# Working through side-chain swaps in an antibody Fv against IacB

The surface of IacB covered by this antibody Fv combines a helical stretch, the loop that follows it and the start of a strand. It mixes aromatic side chains with lysines and arginines.

Target sequence: MHRVLFCIGINQNFMNATAEEGKQVWQAFSQMMQGIDELPGVTILGIMDDDRIMVGPSATAPWTAYIMADVPDYEAVVTACNFFRTIPVGDGTYKLWKYARVEARIGRELVVPE

Starting Fv: VH: QVQLQQWGAGLLKPSETLSLTCAVYGGSLYSSLSSWIRQPPGKGLEWIGEIVGSRIHNYNPSLKSRVTISVDTSKNQFSLKLSSVTAADTAVYYCARLGLGPWDPDSSNWGQGTLVTVSS VL: DVVMTQSPLSLPVTPGEPASISCRSSQSLGDEDDDNFVDWYLQKPGQSPQLLIYLASNRASGVPDRFSGSGSGTDFTLKISRVEAEDVGVYYCMQSVEVPDTFGQGTKVEIK

This is the structural model for those sequences.
């Protein structure tokens, strides 16, 4: 069992999307989230974005959304990321990864010693 | 390393169904993007379609009405069926694991190719 | 469909010299800060295609460092810093952002 942080960043194709295209991208994102939740042995611990405010050293980073999960193996991490390259947007002309990037930080539960 | 081996009938008559099978060794079909690509003799590459696991697929719109890509997870194999073939479907057909992307850069592998000839 | 246009289509080279192949897409595939889902393949004579470059600029495992890729948006380039005899074959770029995935026409590299 691995503690994983999926980091998701939007790109220029999403920033340039029309309102209708943006709705379709969110529908594809919802399908991706459902796909991750349905993977055997995966437990989603939390989902957040960072759109409210950044406190501390400000740097441009590609990441805007984060999914924390416990994941049983590396193959499940790869499968989750591959939903971005396969889940169709709208009528299926485009794939989700046209609009967003994903990477995974694979680790363990942090146990802070006393 | 992941290896792909493919097989199927190489000589067809018009109106028959092309049927090819690809076996994956050293990796799981569930975690890979399984694809079919063809190359007419002396010509470039044409993407036919892809499948992830057993459910999510995309087909080339030009072939969509005739193409089925399916998976047999118990055998770690995936297949291509192309119905109603004509001479225009004569090509070398490749199975491939295309573009697992940055998460597994060593995973792009192609089968050996199968020449399918549709007689006139 | 995204059209991938390669230039040149035929590239006679002398071993030891550099080579450069251009691929232009009919629409933007991302800016310089995005992942650009453009791959480069080499098909050696009588062989299946093999991956050289993924995401426009990353070398695949086992690919010599004389191969490099660059570009974003609509313009992508494959460079070979010093061509070797084993580098002959047909080079293809491919985009995987839009269905259908599409390949360039191919660039035949051969020793002159």
């Amino acid at each position: 069992m691995h503690r994983v942080l999926f980091c998701i960043g939007i790109n220029q194709n999403f920033m340039n999307a029309t309102a209708e295209e943006g709705k379709q991208v969110w529908q594809a994102f919802s399908q991706m989230m459902q796909g991750i939740d349905e993977l055997p042995g995966v437990t989603i611990l939390g989902i957040m974005d960072d759109d409210r405010i950044m406190v501390g050293p400000s740097a441009t980073a590609p990441w805007t959304a984060y999914i924390m999960a416990d994941v049983p193996d590396y193959e499940a991490v790869v499968t989750a990321c591959n939903f971005f390259r396969t889940i169709p947007v709208g009528d299926g002309t485009y794939k989700l990864w046209k609009y967003a990037r994903v990477e995974a930080r694979i680790g363990r539960e942090l146990v802070v010693p006393e | 390393q992941v290896q792909l081996q493919q097989w199927g009938a190489g000589l067809l008559k018009p109106s028959e169904t092309l049927s090819l099978t690809c076996a994956v060794y050293g990796g799981s079909l569930y975690s890979s993007l399984s694809s079919w690509i063809r190359q007419p003799p002396g010509k470039g590459l044409e993407w036919i379609g892809e499948i992830v696991g057993s459910r999510i697929h995309n087909y080339n719109p030009s072939l969509k009405s005739r193409v089925t890509i399916s998976v047999d997870t118990s055998k770690n194999q995936f297949s291509l069926k192309l119905s109603s073939v004509t001479a225009a479907d004569t090509a070398v057909y490749y199975c491939a694991r295309l573009g697992l992307g940055p998460w597994d850069p060593d995973s792009s592998n192609w089968g050996q190719g199968t020449l399918v000839t549709v007689s006139s | 469909d995204v059209v991938m246009t390669q230039s040149p289509l035929s590239l006679p080279v002398t071993p030891g010299e550099p080579a450069s192949i251009s691929c232009r897409s009919s629409q933007s595939l991302g800016d310089e800060d995005d992942d650009n889902f453009v791959d480069w393949y080499l098909q050696k004579p009588g062989q299946s295609p093999q991956l050289l470059i993924y995401l426009a600029s990353n070398r695949a495992s086992g690919v010599p460092d004389r191969f490099s890729g660059s570009g974003s948006g609509t313009d992508f380039t494959l460079k070979i810093s010093r061509v070797e005899a084993e580098d002959v074959g047909v080079y293809y770029c491919m985009q995987s952002v839009e269905v259908p995935d599409t390949f360039g026409q191919g660039t035949k590299v051969e020793i002159k």

All structures and effects here are computed predictions, with no experimental confirmation. Numbering is sequential along each chain, rather than following an antibody scheme. Each variant is built on and compared with the reference, the best design so far.

## 1. Heavy-chain S31K and light-chain S96A

With heavy-chain S31K and light-chain S96A in place, the binder is predicted to match the reference. Heavy-chain position 31 trades a hydrogen bond to target Glu75 for a salt bridge to Asp73 and a backbone hydrogen bond to Thr79. Light-chain Ala96 keeps serine's bond to target Trp97, which uses the backbone and needs no hydroxyl. Neither swap is kept.

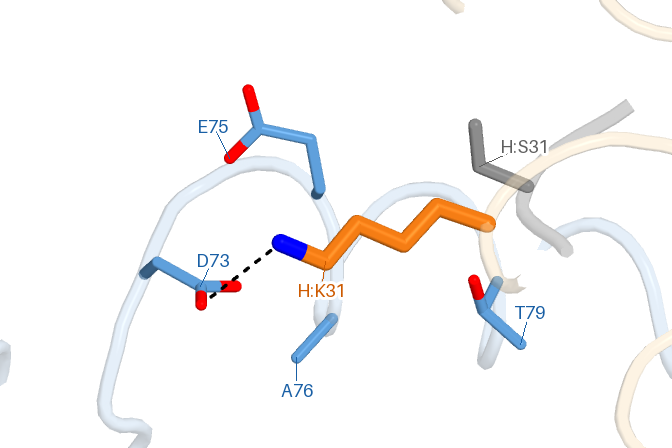
Heavy-chain S31K near target Asp73, Glu75 and Thr79, with the old side chain gray, the new one orange and target residues blue. Throughout, dashed lines are the polar contacts of just the one model drawn; the discussion ignores those that don't recur across predictions.

## 2. Light-chain F37V and V99L

Due to light-chain F37V and V99L, the predicted interaction is undermined. In the reference, light-chain Phe37 rests against target Trp97, while Val99 pairs backbones with target Thr93 and leans on Lys95. The variant cannot be placed on the target reliably, so there are no new contacts to interpret. Both swaps are dropped.

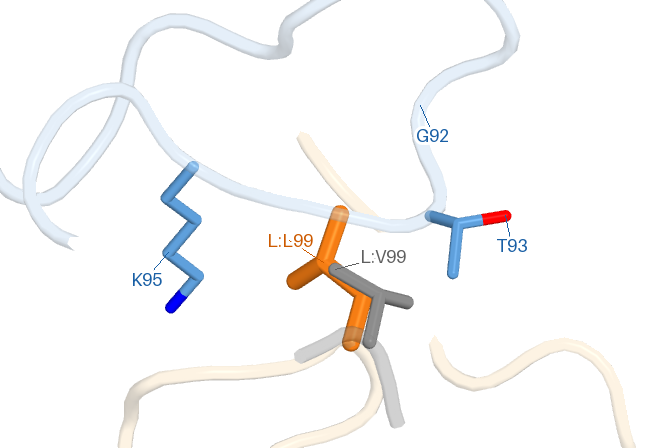
Light-chain V99L with target Gly92, Thr93 and Lys95.

## 3. Light-chain D34G and F37G

After light-chain D34G and F37G, the binder is expected to bind as before. These CDR-L1 glycines give up a salt bridge to target Arg101 and most of the contact with Trp97. Light-chain Leu55 now meets that tryptophan, which may compensate. The lost contacts look dispensable, but the reference stays.

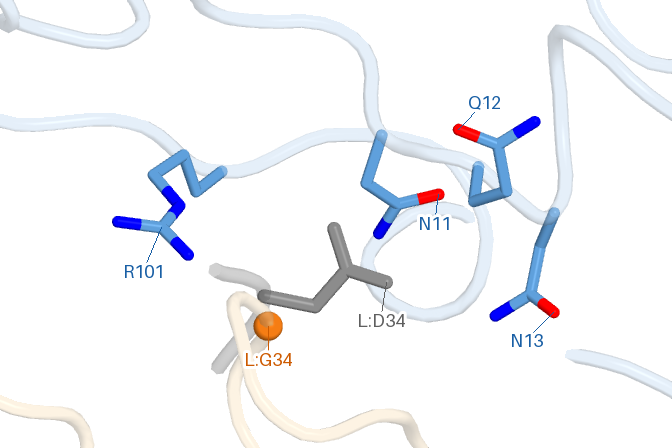
Light-chain D34G beside target Asn11, Gln12, Asn13 and Arg101.

## 4. Light-chain S96D

If light-chain S96D is made, the binder is expected to bind the target better. The CDR-L3 serine offers only a backbone hydrogen bond to target Trp97. Aspartate keeps it, sits against the tryptophan and forms salt bridges with target Arg85 and Lys95. A short acid plausibly suits this spot because it can reach both positive groups. This becomes the reference.

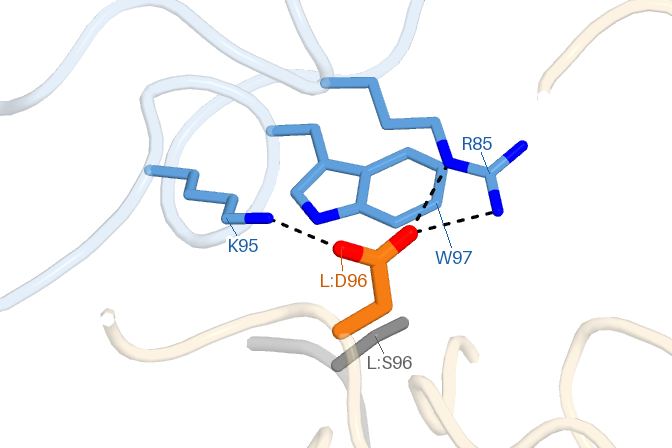
Light-chain S96D among target Arg85, Lys95 and Trp97.

## 5. Heavy-chain S32G

If you make heavy-chain S32G, predicted binding stays put. Serine and glycine both just graze target Asn82, so this CDR-H1 hydroxyl seems to contribute little. The reference is unchanged.

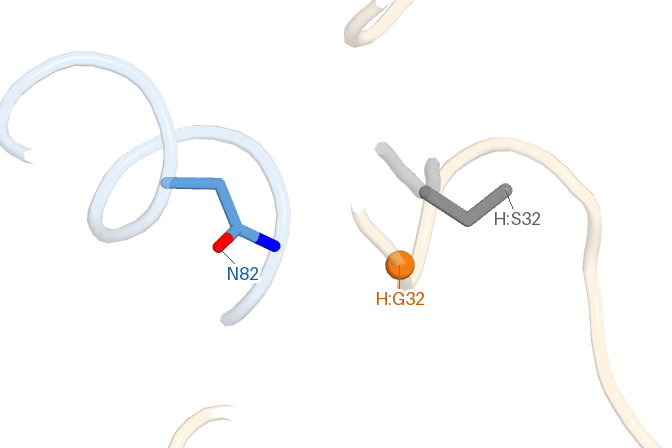
Heavy-chain S32G next to target Asn82.

## 6. Heavy-chain R55V and light-chain V97L

With heavy-chain R55V and light-chain V97L in place, the binder outperforms the reference in the prediction. Heavy-chain position 55 loses its salt bridge to target Glu38. Light-chain Leu97 keeps valine's backbone pairing with target Lys95 and contact with Lys98, and also reaches Tyr94. Covering that ring may outweigh the lost ion pair, though the swaps are not tested separately. Both carry forward.

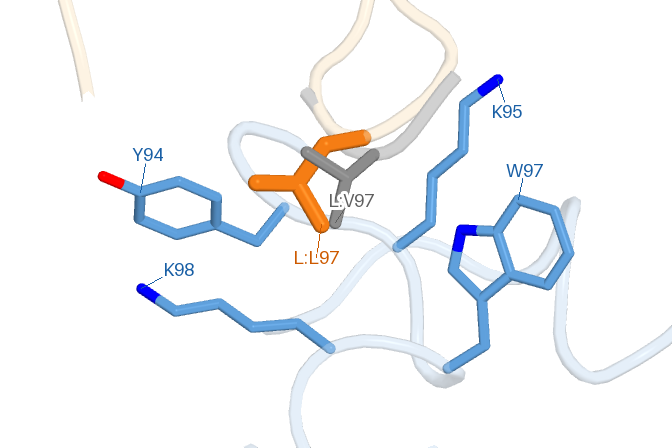
Light-chain V97L with target Tyr94, Lys95, Trp97 and Lys98.

## 7. Heavy-chain I56T and N58W

Due to heavy-chain I56T and N58W, the modelled interaction is badly undermined. In CDR-H2, Ile56 covers target Phe83, Thr86 and Ile87, whereas the smaller, polar threonine holds no lasting contact. Heavy-chain Trp58 preserves asparagine's hydrogen bond to the target Thr86 backbone and spreads over Thr86, Ile87 and Pro88. Lost hydrophobic cover could explain the drop, but so could the tryptophan's bulk. Both are discarded.

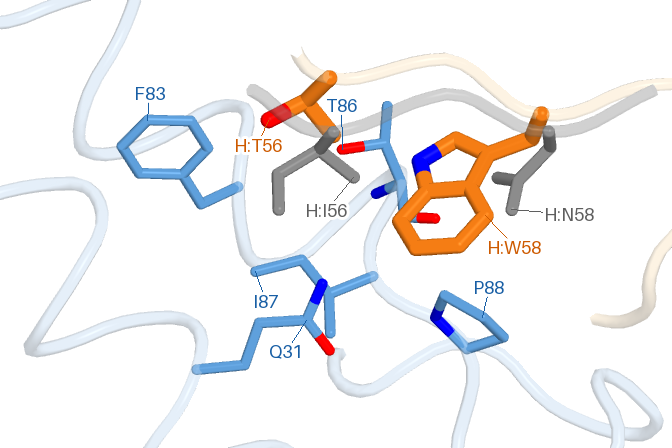
Heavy-chain I56T and N58W near target Phe83, Thr86, Ile87 and Pro88.

## 8. Heavy-chain G53F and light-chain F37Y

After heavy-chain G53F and light-chain F37Y, the binder is predicted to bind more loosely. Heavy-chain Phe53 reaches target Leu39, Pro40 and Phe83, where glycine makes almost no contact. Light-chain Tyr37 adds a hydrogen bond to the target Trp97 backbone but lets go of Lys98. The salt bridge from heavy-chain Asp104 to target Arg85 also disappears, so the new contacts may come at the expense of fit elsewhere. Neither swap stays.

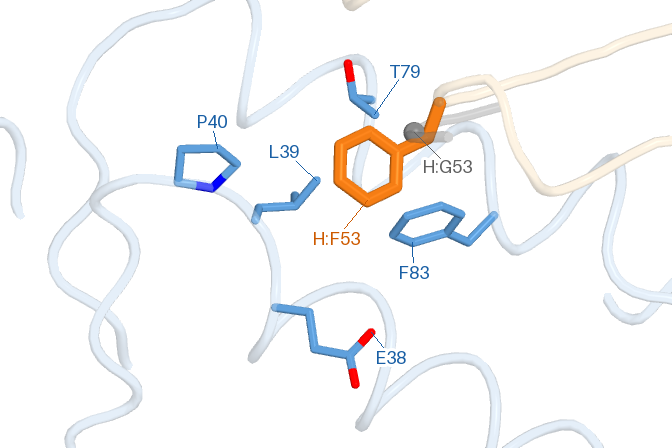
Heavy-chain G53F facing target Leu39, Pro40, Thr79 and Phe83.

## 9. Heavy-chain L100E and light-chain L97G

If heavy-chain L100E and light-chain L97G are made, the binder is predicted to bind far worse. In the reference, heavy-chain Leu100 only brushes target Arg85 and Trp97, while light-chain Leu97 lies against Tyr94 and Lys98. No trustworthy bound arrangement emerges for the variant. Glycine removes that packing and glutamate may put charge in a greasy spot, but either explanation is a guess. The reference stands.

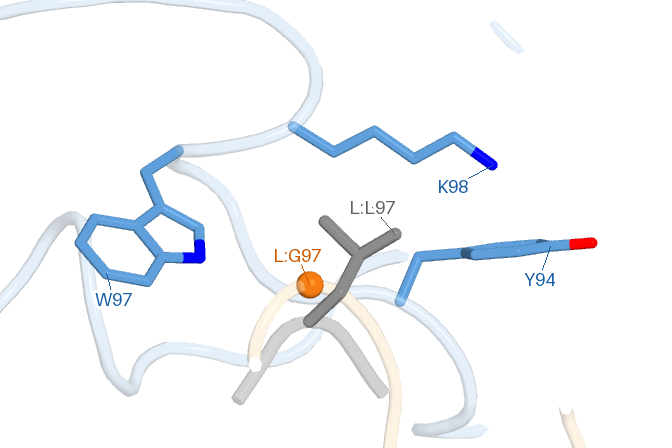
Light-chain L97G with target Tyr94, Trp97 and Lys98.

## 10. Heavy-chain I56M and light-chain V99D

If you make heavy-chain I56M and light-chain V99D, computed binding goes down. Heavy-chain Met56 holds target Thr86 and Ile87 but misses Phe83. Light-chain Asp99 keeps the backbone pairing with target Thr93 and replaces packing on Lys95 with a salt bridge. That lysine already has acidic partners, so another may add little. As in variant 7, losing isoleucine's contact with Phe83 accompanies a decline, again alongside a second swap. Both are dropped.

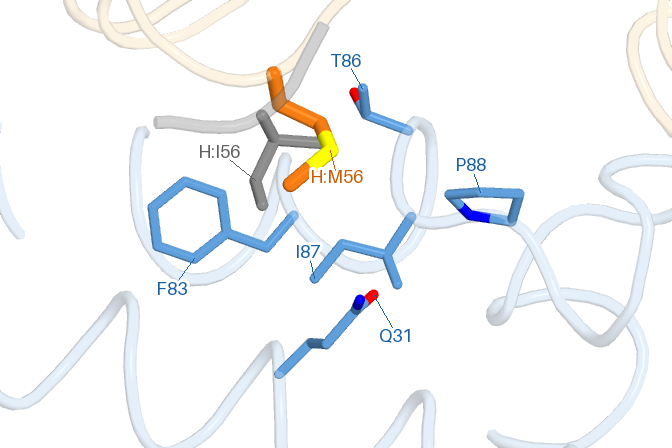
Heavy-chain I56M beside target Phe83, Thr86 and Ile87.

## 11. Heavy-chain G53R and N58H

With heavy-chain G53R and N58H in place, the binder is expected to match the reference. Heavy-chain Arg53 gains contact with target Phe83, while His58 exchanges the hydrogen bond to the target Thr86 backbone for contact with Lys95. Gains and losses may cancel, and position 53 evidently has room for more than glycine. Neither swap is adopted.

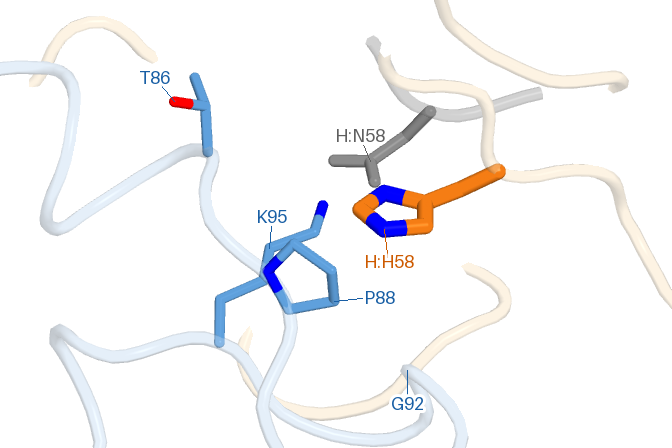
Heavy-chain N58H with target Thr86, Pro88, Gly92 and Lys95.

## 12. Heavy-chain G99T

Due to heavy-chain G99T, the predicted interaction is severely undermined. The CDR-H3 glycine hardly meets target Arg85, and threonine gains a backbone hydrogen bond to it. However, heavy-chain Ser31 loses its hydrogen bond to target Glu75, and heavy-chain Ile56 slips off Thr86. A branched side chain may distort the loop and shift the Fv, though the local contact does not explain so large a drop. Glycine stays.

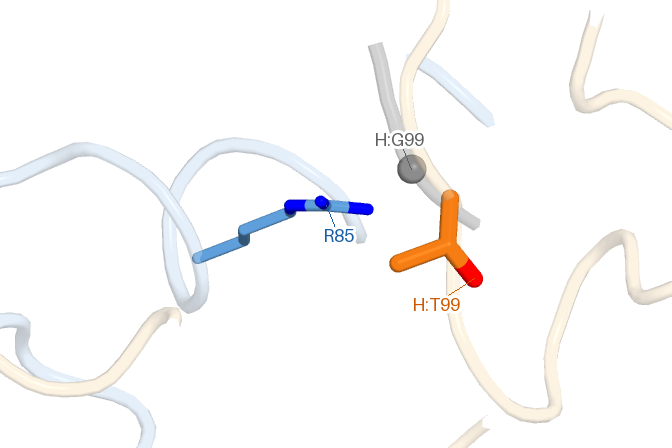
Heavy-chain G99T next to target Arg85.

## 13. Heavy-chain G101R

After heavy-chain G101R, the binder is expected to bind much more loosely. This CDR-H3 glycine sits at the edge of contact with target Arg85 and Trp97. Arginine brings a positive charge close to Arg85, so repulsion is a plausible cost, possibly on top of crowding. The swap is dropped.

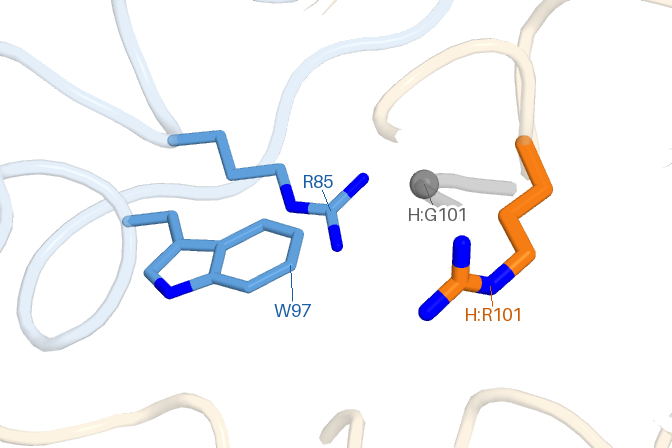
Heavy-chain G101R near target Arg85 and Trp97.

## 14. Light-chain D33S and E98Q

If light-chain D33S and E98Q are made, the binder is predicted to bind better. Light-chain Asp33 has no persistent target contact in the reference, and serine only skims target Arg101. Light-chain Gln98 lies against target Thr93 and Tyr94 just as glutamate does. These contacts do not explain the gain, although shedding acids that form no salt bridge to the target could lower the cost of displacing water. Both carry forward.

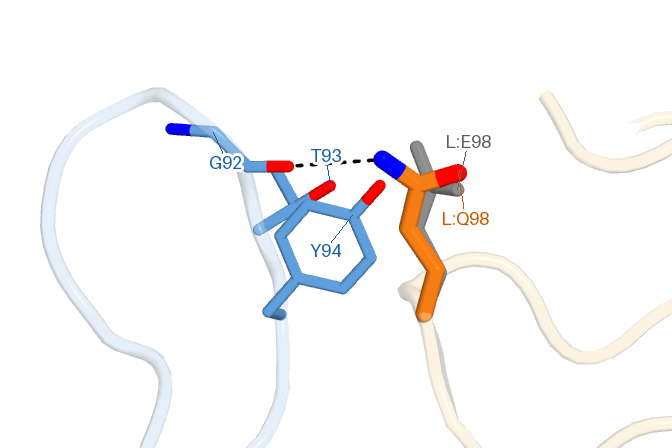
Light-chain E98Q beside target Gly92, Thr93 and Tyr94.

## 15. Heavy-chain V52L and light-chain E32A

If you make heavy-chain V52L and light-chain E32A, predicted binding goes up. Heavy-chain Leu52 retains valine's contacts with target Phe83 and Thr86 and extends to Asn82, probably filling the space along the helix better. Light-chain position 32 stays clear of the target either way. Leucine is the more visible change, but removing a charge could also matter. The pair joins the reference.

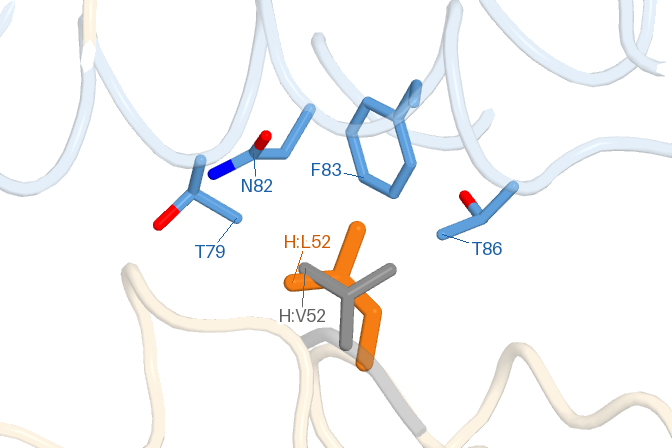
Heavy-chain V52L against target Asn82, Phe83 and Thr86.

## 16. Heavy-chain G101F

With heavy-chain G101F in place, the binder is predicted to underperform the reference. The ring presses against target Arg85 and Trp97, which glycine scarcely reaches. Meanwhile, heavy-chain Trp103 loses contact with target Asn82 and Arg85, and heavy-chain Asp104 loses its salt bridge to Arg85. Together with variant 13, this suggests that bulk here is costly, charged or not. Glycine is retained.

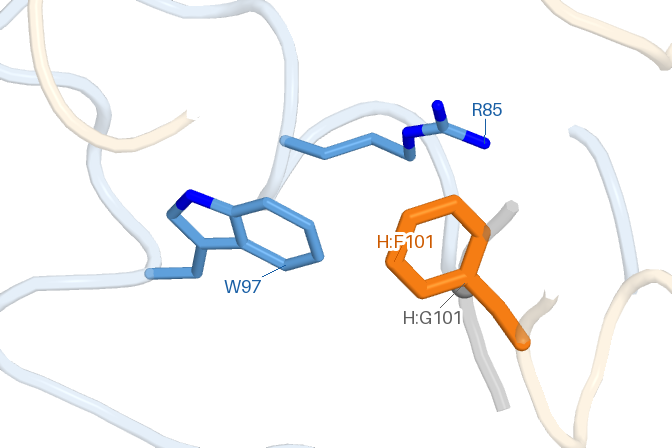
Heavy-chain G101F with target Arg85 and Trp97.

## The resulting design

The best design is variant 15, carrying heavy-chain V52L and R55V with light-chain E32A, D33S, S96D, V97L and E98Q. Its interface is modelled with confidence, and it is predicted to bind far better than the starting Fv.

Final sequence: VH: QVQLQQWGAGLLKPSETLSLTCAVYGGSLYSSLSSWIRQPPGKGLEWIGEILGSVIHNYNPSLKSRVTISVDTSKNQFSLKLSSVTAADTAVYYCARLGLGPWDPDSSNWGQGTLVTVSS VL: DVVMTQSPLSLPVTPGEPASISCRSSQSLGDASDDNFVDWYLQKPGQSPQLLIYLASNRASGVPDRFSGSGSGTDFTLKISRVEAEDVGVYYCMQDLQVPDTFGQGTKVEIK

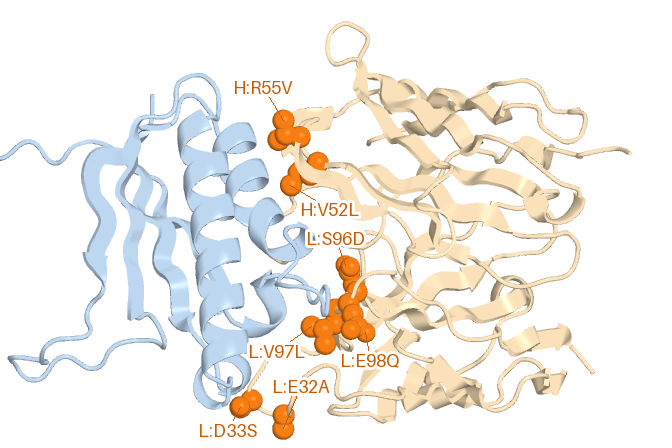
The final complex, with IacB pale blue, the Fv pale orange and side chains that differ from the start as orange spheres.

## What IacB wants from a binder

The predictions favor acids placed against target Arg85 and Lys95. Light-chain Asp96 reaches both and is the only gain isolated to a single swap. Heavy-chain Asp104 also pairs with Arg85, and heavy-chain Glu50 and light-chain Asp101 with Lys95. Neutral residues appear to suit light-chain positions 32, 33 and 98.

They also favor aliphatic packing: heavy-chain Leu52 and Ile56 around target Phe83 and Thr86, and light-chain Leu97 against target Tyr94 and Lys98, although this evidence comes from paired swaps. Heavy-chain Trp103, never varied, spans target Cys81, Arg85, Trp97 and Val102. Light-chain Val99 pairs backbones with target Thr93, and both variants that replace it fare worse.

Finally, the predictions favor keeping glycine at heavy-chain positions 99 and 101, and avoiding bulk or positive charge beside target Arg85, even where a larger side chain offers a new contact.